# Redesigning a nanobody against archaeal translation initiation factor 1A

The nanobody in this study covers a surface of archaeal translation initiation factor 1A made of a short stretch of helix and the loops around it, a mixture of charged, aromatic and aliphatic side chains and exposed backbone. All structures and outcomes here are computed, so any statement about binding is a prediction from a model of the interface.

Target sequence: MPKKKYKSHEVIEIKDVRVPIEGEVLGVVERMVGNDKLVVNCTDGKTRLARIRGKFKKKVWIRNGDIVLVAPWDFQDDRADIVWRYNEGEVKWLKSRGYLSGLNV

Starting nanobody: QVQLAESGGGLVQPGGSLRLSCSASGGSFKFILFGWYRQAPGKQRELVASILSPSSRGTNYADSVKGRFTISRDNVEKRVYLEMNNLKPEDTAVYYCNANYRSKDYWGQGTQVTVSS

Predicted structure:
Amino acid sequence: MPKKKYKSHEVIEIKDVRVPIEGEVLGVVERMVGNDKLVVNCTDGKTRLARIRGKFKKKVWIRNGDIVLVAPWDFQDDRADIVWRYNEGEVKWLKSRGYLSGLNV
Amino acid sequence: QVQLAESGGGLVQPGGSLRLSCSASGGSFKFILFGWYRQAPGKQRELVASILSPSSRGTNYADSVKGRFTISRDNVEKRVYLEMNNLKPEDTAVYYCNANYRSKDYWGQGTQVTVSS
């Protein structure tokens, strides 16, 4: 494998952590509610029912307390799609910069 | 792509107040995480406050400045402010405006704040 060894400290600093853009908001997974849906408490103060898309479901395992990026639906703002799940290093980076302000995480 | 300019630094007595201002141009101002950082001689640059949205839920403060400093943003004038009250000698530093936009950091040149008798 040609990849170099990552320093644990540098995982945060050498990768661009995905941040919200237009139509995206950060949140914390409150609970799974079955049928590939989960309740997400978002940084804008709203709680949304988010869905996991089939392709994404096969790649990642999401559990309560995970930090996720969601895309609220245009005509139903209390619903959203999951677009990203953050690892521990990325969550620490987000928290240290203030992206997670207002969440109990 | 994002350009920042700070102003409002100066010399002030302990217990005094200052207001720092940062003008921002470029990018989509609404989606920029703004921060004020400071660096004292011989110390590492540290986050003082950050703001993603104007609500209180969109702000974050270092413990050392909570209750004394207030960060705010004006989306019309495209400015970010740091109101600093009850200043202490420990607040002496160069203060930098920061913008994180699309995961990239942009920095101003800094403004000196000196708190001394």

Residues are numbered sequentially along each chain, with no antibody numbering scheme. At the outset, the binder's Tyr37, Ser50 and Asp105 make polar contacts with the target's helical Arg97, while its Leu33, Leu52 and Asn100 gather around the target's Tyr99. The binder's Phe31 rests on a separate target loop, at Ile21 and Glu22.

Each candidate is built from, and compared with, the best design so far, called the reference. Mutations always refer to the binder.

## Candidate 1: S28A and S50T

S28A in CDR1 and S50T in CDR2 are expected to hurt binding. In the reference, Ser28 has no stable contact, whereas Ser50 hydrogen-bonds to the backbone of target Arg97. Threonine keeps the hydroxyl, but its added methyl may crowd the site. The candidate has no reliably modelled pose, and the starting design remains the reference.

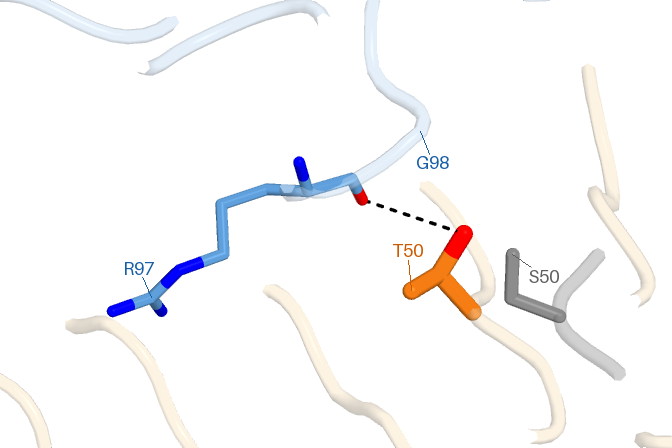
S50T beside target Arg97 and Gly98, with the old side chain gray, the new one orange and target residues blue. The close-ups each come from a single predicted structure, whose polar contacts are dashed; the description keeps to bonds found in a majority of the models.

## Candidate 2: F31Y and L52M

Together, F31Y in CDR1 and L52M in CDR2 are expected to help. Tyr31 lies against target Ile21 and Glu22 as phenylalanine did, and Met52 takes over leucine's packing on target Tyr99. Since the partners are unchanged, the contacts do not explain the gain, though flexible methionine may fit the ring better. Both mutations enter the reference.

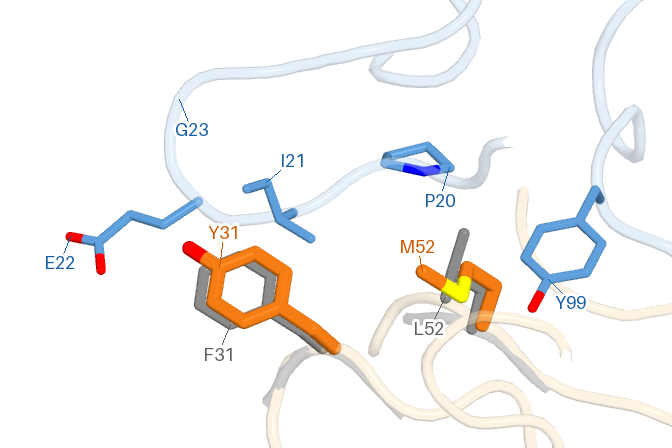
F31Y and L52M with target residues Pro20 to Gly23 and Tyr99.

## Candidate 3: R102E and D105Y

The CDR3 mutations R102E and D105Y are expected to hurt greatly. Arg102 only grazes target Val19, but Asp105 forms a salt bridge with target Arg97 that neutral tyrosine cannot reproduce. That loss, or the charge reversal at 102, could be why no dependable pose emerges. Neither mutation is kept.

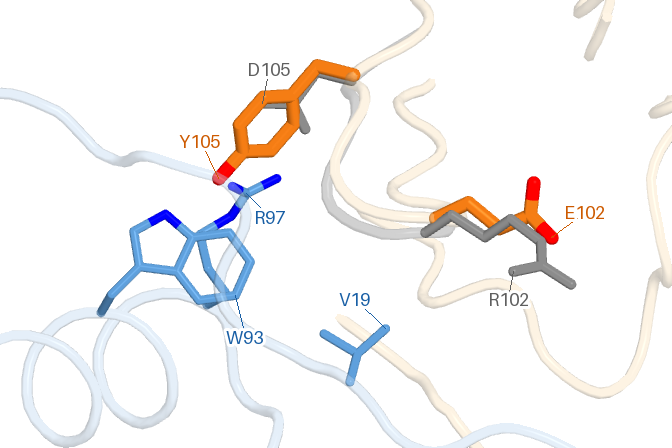
D105Y and R102E, overlaid on the reference pose, near target Val19, Trp93 and Arg97.

## Candidate 4: R57A and S103A

Replacing two side chains with alanine, R57A in CDR2 and S103A in CDR3, is expected to hurt. Ser103 hydrogen-bonds to the backbone of target Val17; alanine, lacking a hydroxyl, merely brushes Val17 and Val19. Position 57 also loses its main-chain hydrogen bond to target Gly102. Alanine could in principle make that bond, so arginine may help position the loop. The reference stands.

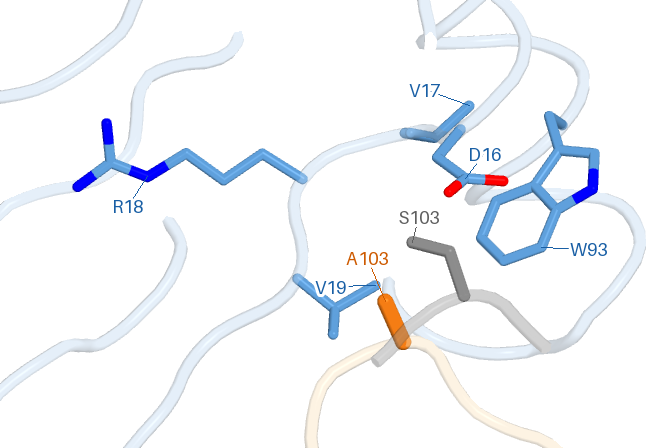
S103A beside target residues Asp16 to Val19 and Trp93.

## Candidate 5: L33W and G58F

A large predicted penalty follows L33W in CDR1 and G58F in CDR2. Leu33 packs against target Arg97 and Tyr99, while Gly58 just reaches target Ser101. Either new ring may be too bulky for its space, and the model cannot place the candidate with confidence. Both are discarded.

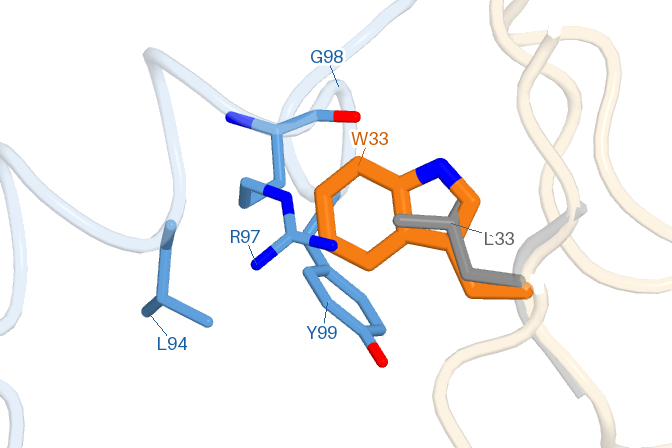
L33W, overlaid on the reference pose, among target Leu94, Arg97, Gly98 and Tyr99.

## Candidate 6: R57K and R102F

R57K with R102F is expected to hurt severely. Lysine preserves the charge at 57, where the backbone bonds to target Gly102, while phenylalanine removes the charge from a residue that scarcely meets target Val19. No credible pose results, and these modest contacts do not account for so large a loss. The reference keeps both arginines.

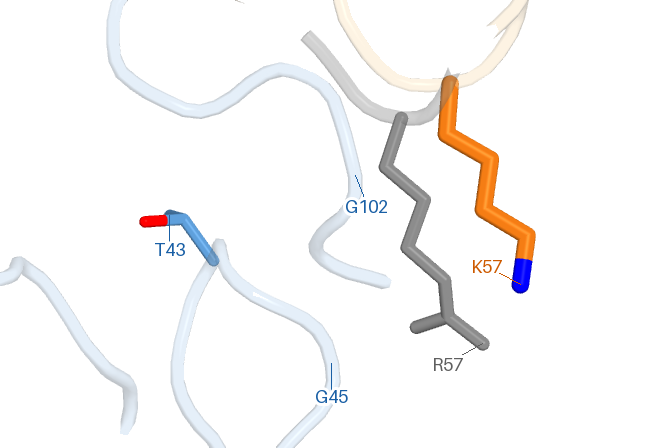
R57K near target Thr43, Gly45 and Gly102.

## Candidate 7: G58S and D105E

The conservative pair G58S and D105E is expected to hurt a great deal, and is dropped. Glutamate retains the charge that pairs with target Arg97, but its extra methylene may misplace the carboxylate. Serine may also restrict the backbone where Gly58 skims target Ser101. With the pose uncertain, neither explanation can be checked.

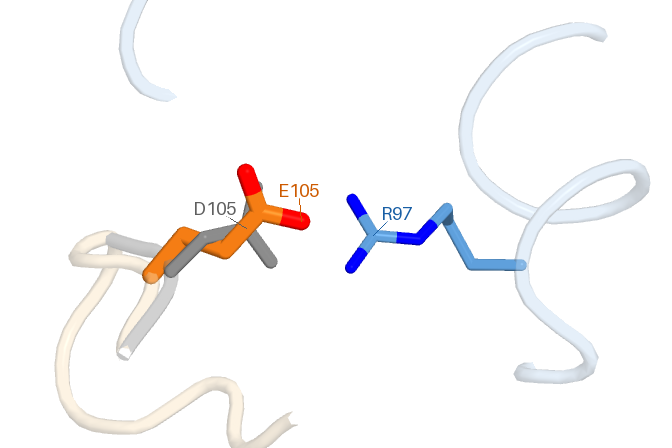
D105E, overlaid on the reference pose, facing target Arg97.

## Candidate 8: S103Y and D105W

Two aromatic mutations in CDR3, S103Y and D105W, are expected to hurt badly. They replace the small hydroxyl group bonded to target Val17 and the carboxylate paired with target Arg97. Large rings probably suit these short-range polar contacts poorly. The candidate finds no convincing pose and is set aside.

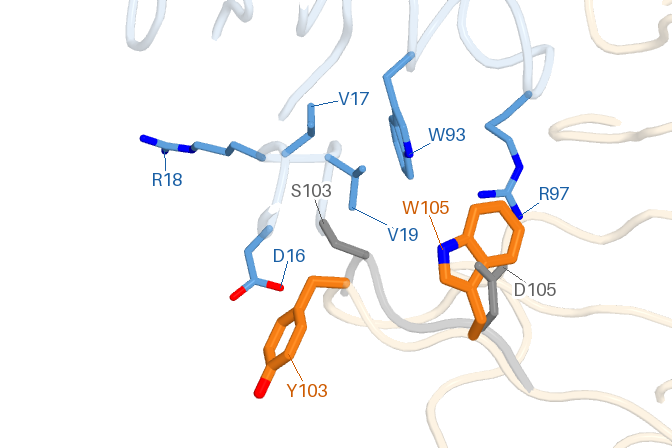
S103Y and D105W, overlaid on the reference pose, with target Asp16 to Val19, Trp93 and Arg97.

## Candidate 9: Y31W and S50Y

Predicted binding falls sharply with Y31W and S50Y. Tryptophan enlarges the ring resting on target Ile21 and Glu22, and tyrosine moves the hydroxyl at 50 far from where serine reaches the backbone of target Arg97. As in candidate 1, a larger residue at 50 accompanies an unreliable pose, suggesting limited room. The reference is unchanged.

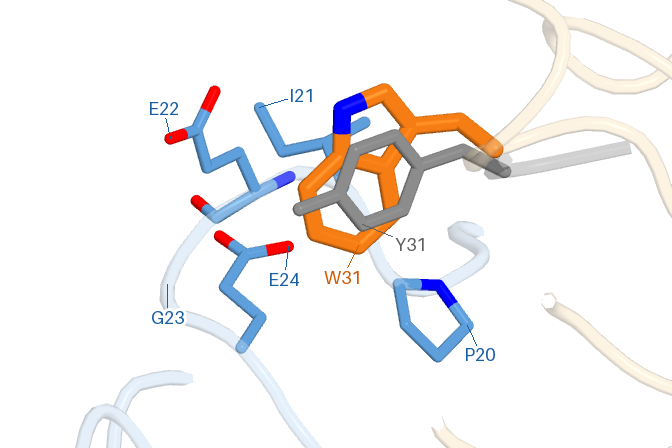
Y31W, overlaid on the reference pose, along target residues Pro20 to Glu24.

## Candidate 10: L33I and N100D

L33I in CDR1 and N100D in CDR3 are expected to hurt considerably. Both original residues touch target Tyr99, Asn100 through a hydrogen bond as well as packing. Isoleucine shifts a branch toward the backbone, and aspartate exchanges a hydrogen-bond donor for a charge that may be costly to bury. The pose becomes uncertain, and neither is retained.

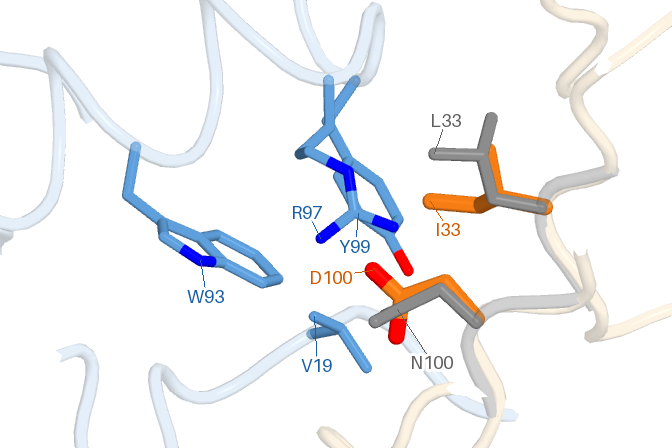
N100D and L33I, overlaid on the reference pose, with target Val19, Trp93, Arg97 and Tyr99.

## Candidate 11: T59Y and N100I

Combining T59Y in CDR2 with N100I is expected to hurt heavily. Isoleucine has no polar group to continue asparagine's hydrogen bond to target Tyr99. Thr59 bonds to target Ser101 through the backbone, which a bulky tyrosine might displace. No trustworthy pose is found, so the reference holds.

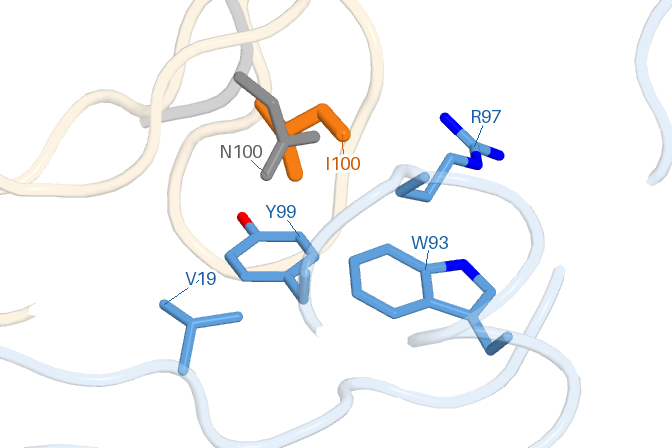
N100I among target Val19, Trp93, Arg97 and Tyr99.

## Candidate 12: R57Y and D105Y

R57Y and D105Y are also expected to hurt greatly, and are rejected. Tyrosine again removes the charge that meets target Arg97, and a second ring lands where the binder's backbone pairs with target Gly102. The pose is unresolved, as it is for each candidate so far that alters Asp105.

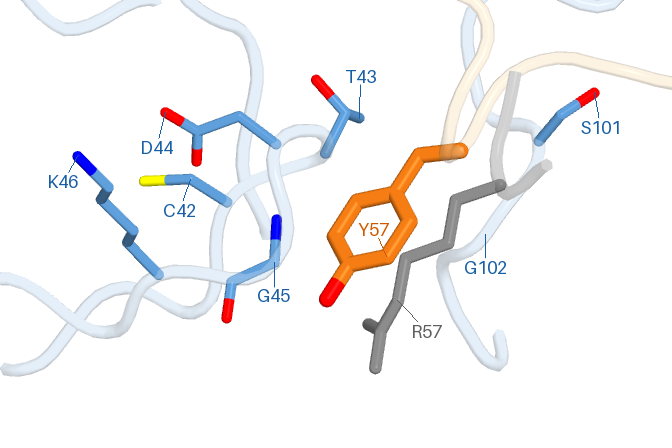
R57Y, overlaid on the reference pose, near target Cys42 to Lys46, Ser101 and Gly102.

## Candidate 13: S53H and N100H

Two histidines, S53H in CDR2 and N100H in CDR3, are expected to help greatly. Where Ser53 had no lasting contact, His53 hydrogen-bonds to target Thr43 and packs against Thr43 and Asp44. His100 keeps the bond and packing with target Tyr99 and also lies against Val19, Trp93 and Arg97. An imidazole offers a flat face along with polar nitrogens, which plausibly suits both sites.

Elsewhere, the binder's Tyr31 gains a hydrogen bond to the backbone of target Gly23, and its Ser103 loses the one to target Val17. The pair shares the credit, and this candidate becomes the reference.

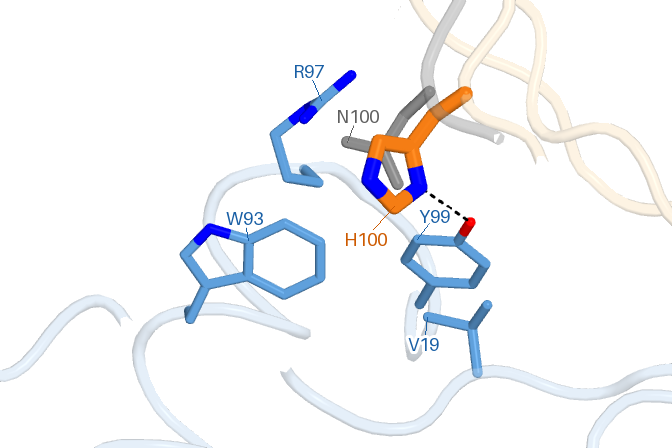
N100H among target Val19, Trp93, Arg97 and Tyr99.

## Candidate 14: P54A and G58N

Within CDR2, P54A and G58N are expected to help. Gly58 made only glancing contact with target Ser101 and Gly102, whereas Asn58 hydrogen-bonds to the backbone of target Thr43. That bond is the visible gain. Position 54 has no consistent contact before or after, although removing proline could relax the loop. Both mutations are carried forward.

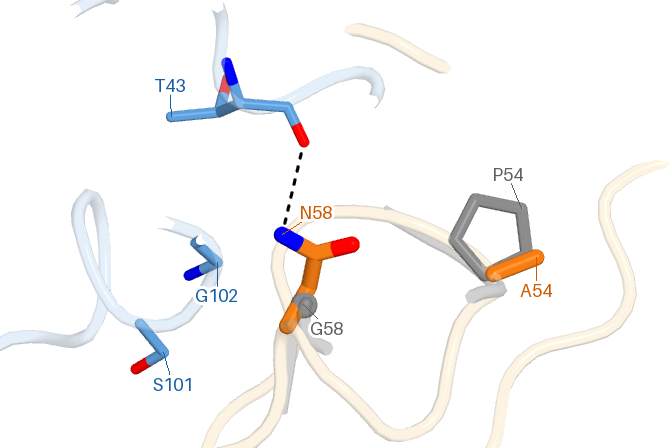
G58N and P54A with target Thr43, Ser101 and Gly102.

## Candidate 15: N58S and H100N

N58S, together with the reversion H100N, is expected to hurt markedly. Ser58 still bonds to the backbone of target Thr43, but Asn100 only skims Val19, Trp93, Arg97 and Tyr99 on the target and lacks histidine's hydrogen bond.

The pose shifts. The binder's Tyr31 loses target Ile21 and Gly23, and its Ser28 leaves target Glu22. New contacts from Tyr31, Met52 and Asn60, to target Glu22, Pro20 and Ser101 respectively, evidently do not compensate. Losing His100 is the likelier cause, though it is not tested alone. The reference stays.

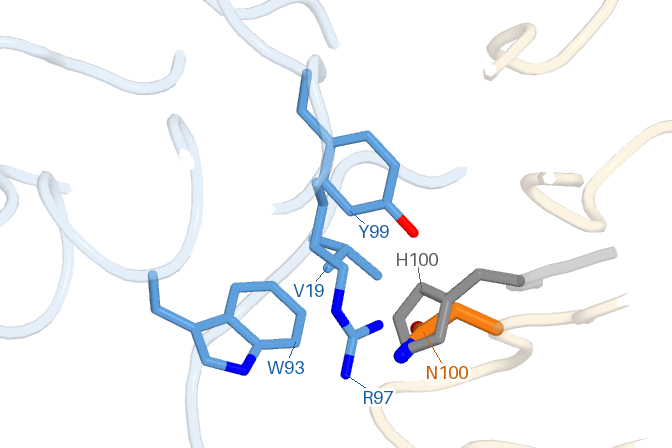
H100N among target Val19, Trp93, Arg97 and Tyr99.

## Candidate 16: N58H and R102V

N58H and R102V are expected to hurt substantially. In the reference, Asn58 bonds to target Thr43, and Arg102 by now forms a salt bridge with target Glu22, which valine cannot make. Both interactions vanish as the binder adopts another pose, with His58 faintly touching target Glu24 and Val102 grazing target Asp16. Neither mutation is adopted.

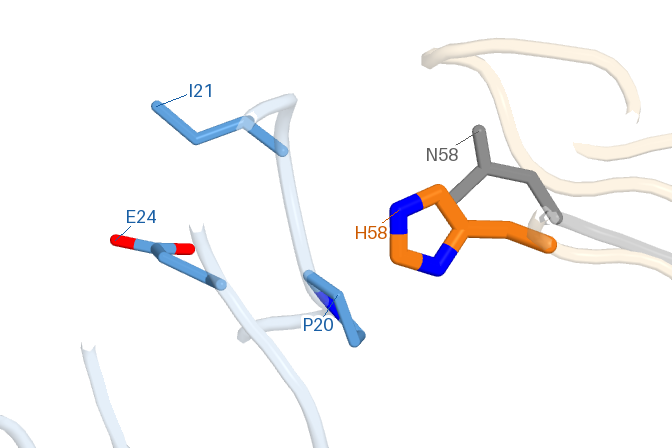
N58H near target Pro20, Ile21 and Glu24, with the reference binder overlaid on the new pose.

## Candidate 17: S28D and L33V

The CDR1 mutations S28D and L33V are expected to hurt severely. Ser28 rests against target Glu22, so aspartate would bring like charges together. Valine shortens the side chain that spans target Arg97 and Tyr99. Either might explain the lack of a reliable pose, and the reference is retained.

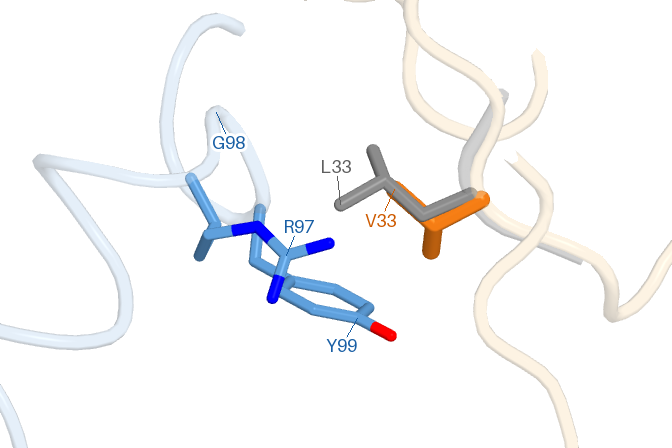
L33V, overlaid on the reference pose, beside target Arg97, Gly98 and Tyr99.

## Candidate 18: L33A and R57H

With L33A and R57H, the expected harm is again large. Alanine removes most of the surface that meets target Arg97 and Tyr99, and histidine may disturb the backbone pairing with target Gly102. The candidate has no dependable pose and is discarded. Larger, smaller and isomeric replacements for Leu33 all fare poorly, suggesting a shape-specific fit, though each has a partner mutation.

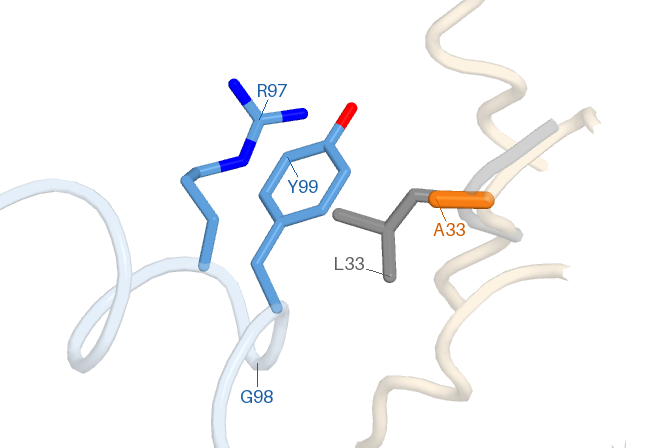
L33A, overlaid on the reference pose, beside target Arg97, Gly98 and Tyr99.

## Candidate 19: M52I and S103T

M52I and S103T are expected to hurt greatly. Met52 packs on target Tyr99, while Ser103 now only brushes target Val17 and Val19. Both replacements branch at the beta carbon, which could strain their loops or spoil the fit against the tyrosine. The model settles on no clear pose, and the reference remains.

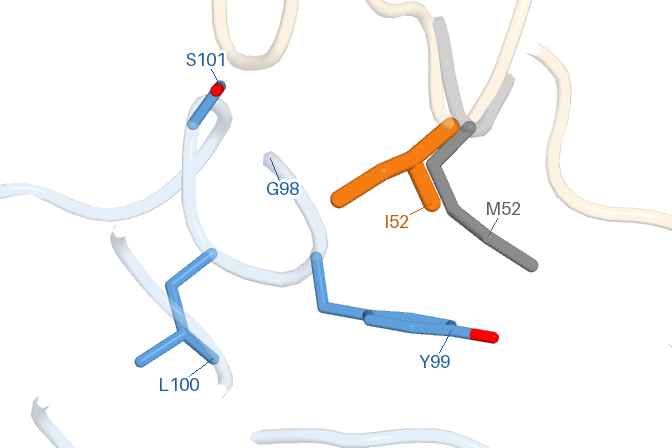
M52I, overlaid on the reference pose, beside target residues Gly98 to Ser101.

## The design with F31Y, L52M, S53H, P54A, G58N and N100H

Candidate 14 is the best design overall. Its interface is modelled with confidence, and it is predicted to bind far better than the starting nanobody.

Final sequence: QVQLAESGGGLVQPGGSLRLSCSASGGSFKYILFGWYRQAPGKQRELVASIMHASSRNTNYADSVKGRFTISRDNVEKRVYLEMNNLKPEDTAVYYCNAHYRSKDYWGQGTQVTVSS

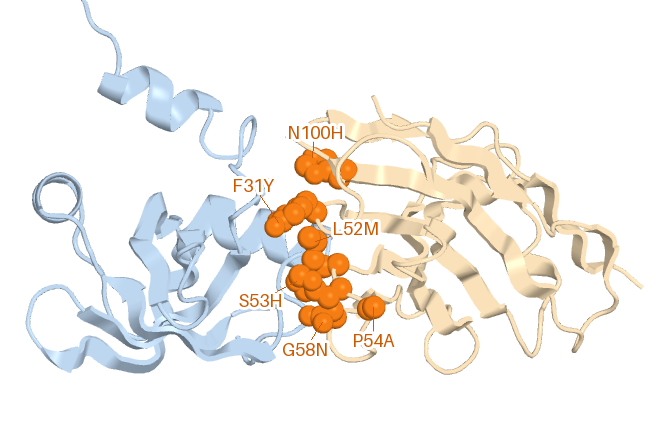
The final complex, with the target pale blue, the binder pale orange and side chains that differ from the start as orange spheres.

## What the target asks of a binder

The predictions favor a closely fitted center around the target's Arg97 and Tyr99. The arginine takes a salt bridge from the binder's Asp105 and hydrogen bonds from Tyr37, Asn98 and, at its backbone, the small Ser50. The tyrosine suits nonpolar packing from Leu33 and Met52. At binder position 100, histidine is favored, combining a hydrogen bond to that tyrosine with packing on target Val19, Trp93 and Arg97.

On the flanks, the models favor polar groups that reach the target's loops. The binder's His53 and Asn58 engage target Thr43, while its Arg57 and Thr59 use backbone bonds to hold target Gly102 and Ser101. The target's Ile21 to Gly23 loop suits a tyrosine at binder position 31, and its Glu22 pairs with the binder's Tyr101 and Arg102.

The predictions argue against replacing the binder's Leu33, Arg57, Arg102 or Asp105, enlarging Ser50, putting an acidic or purely aliphatic residue at 100, or placing an acid near target Glu22. Because mutations come in pairs, these cautions are inferences about individual positions. The favored pattern preserves the central salt bridge and packing while adding hydrogen bonds from positions that previously made little contact.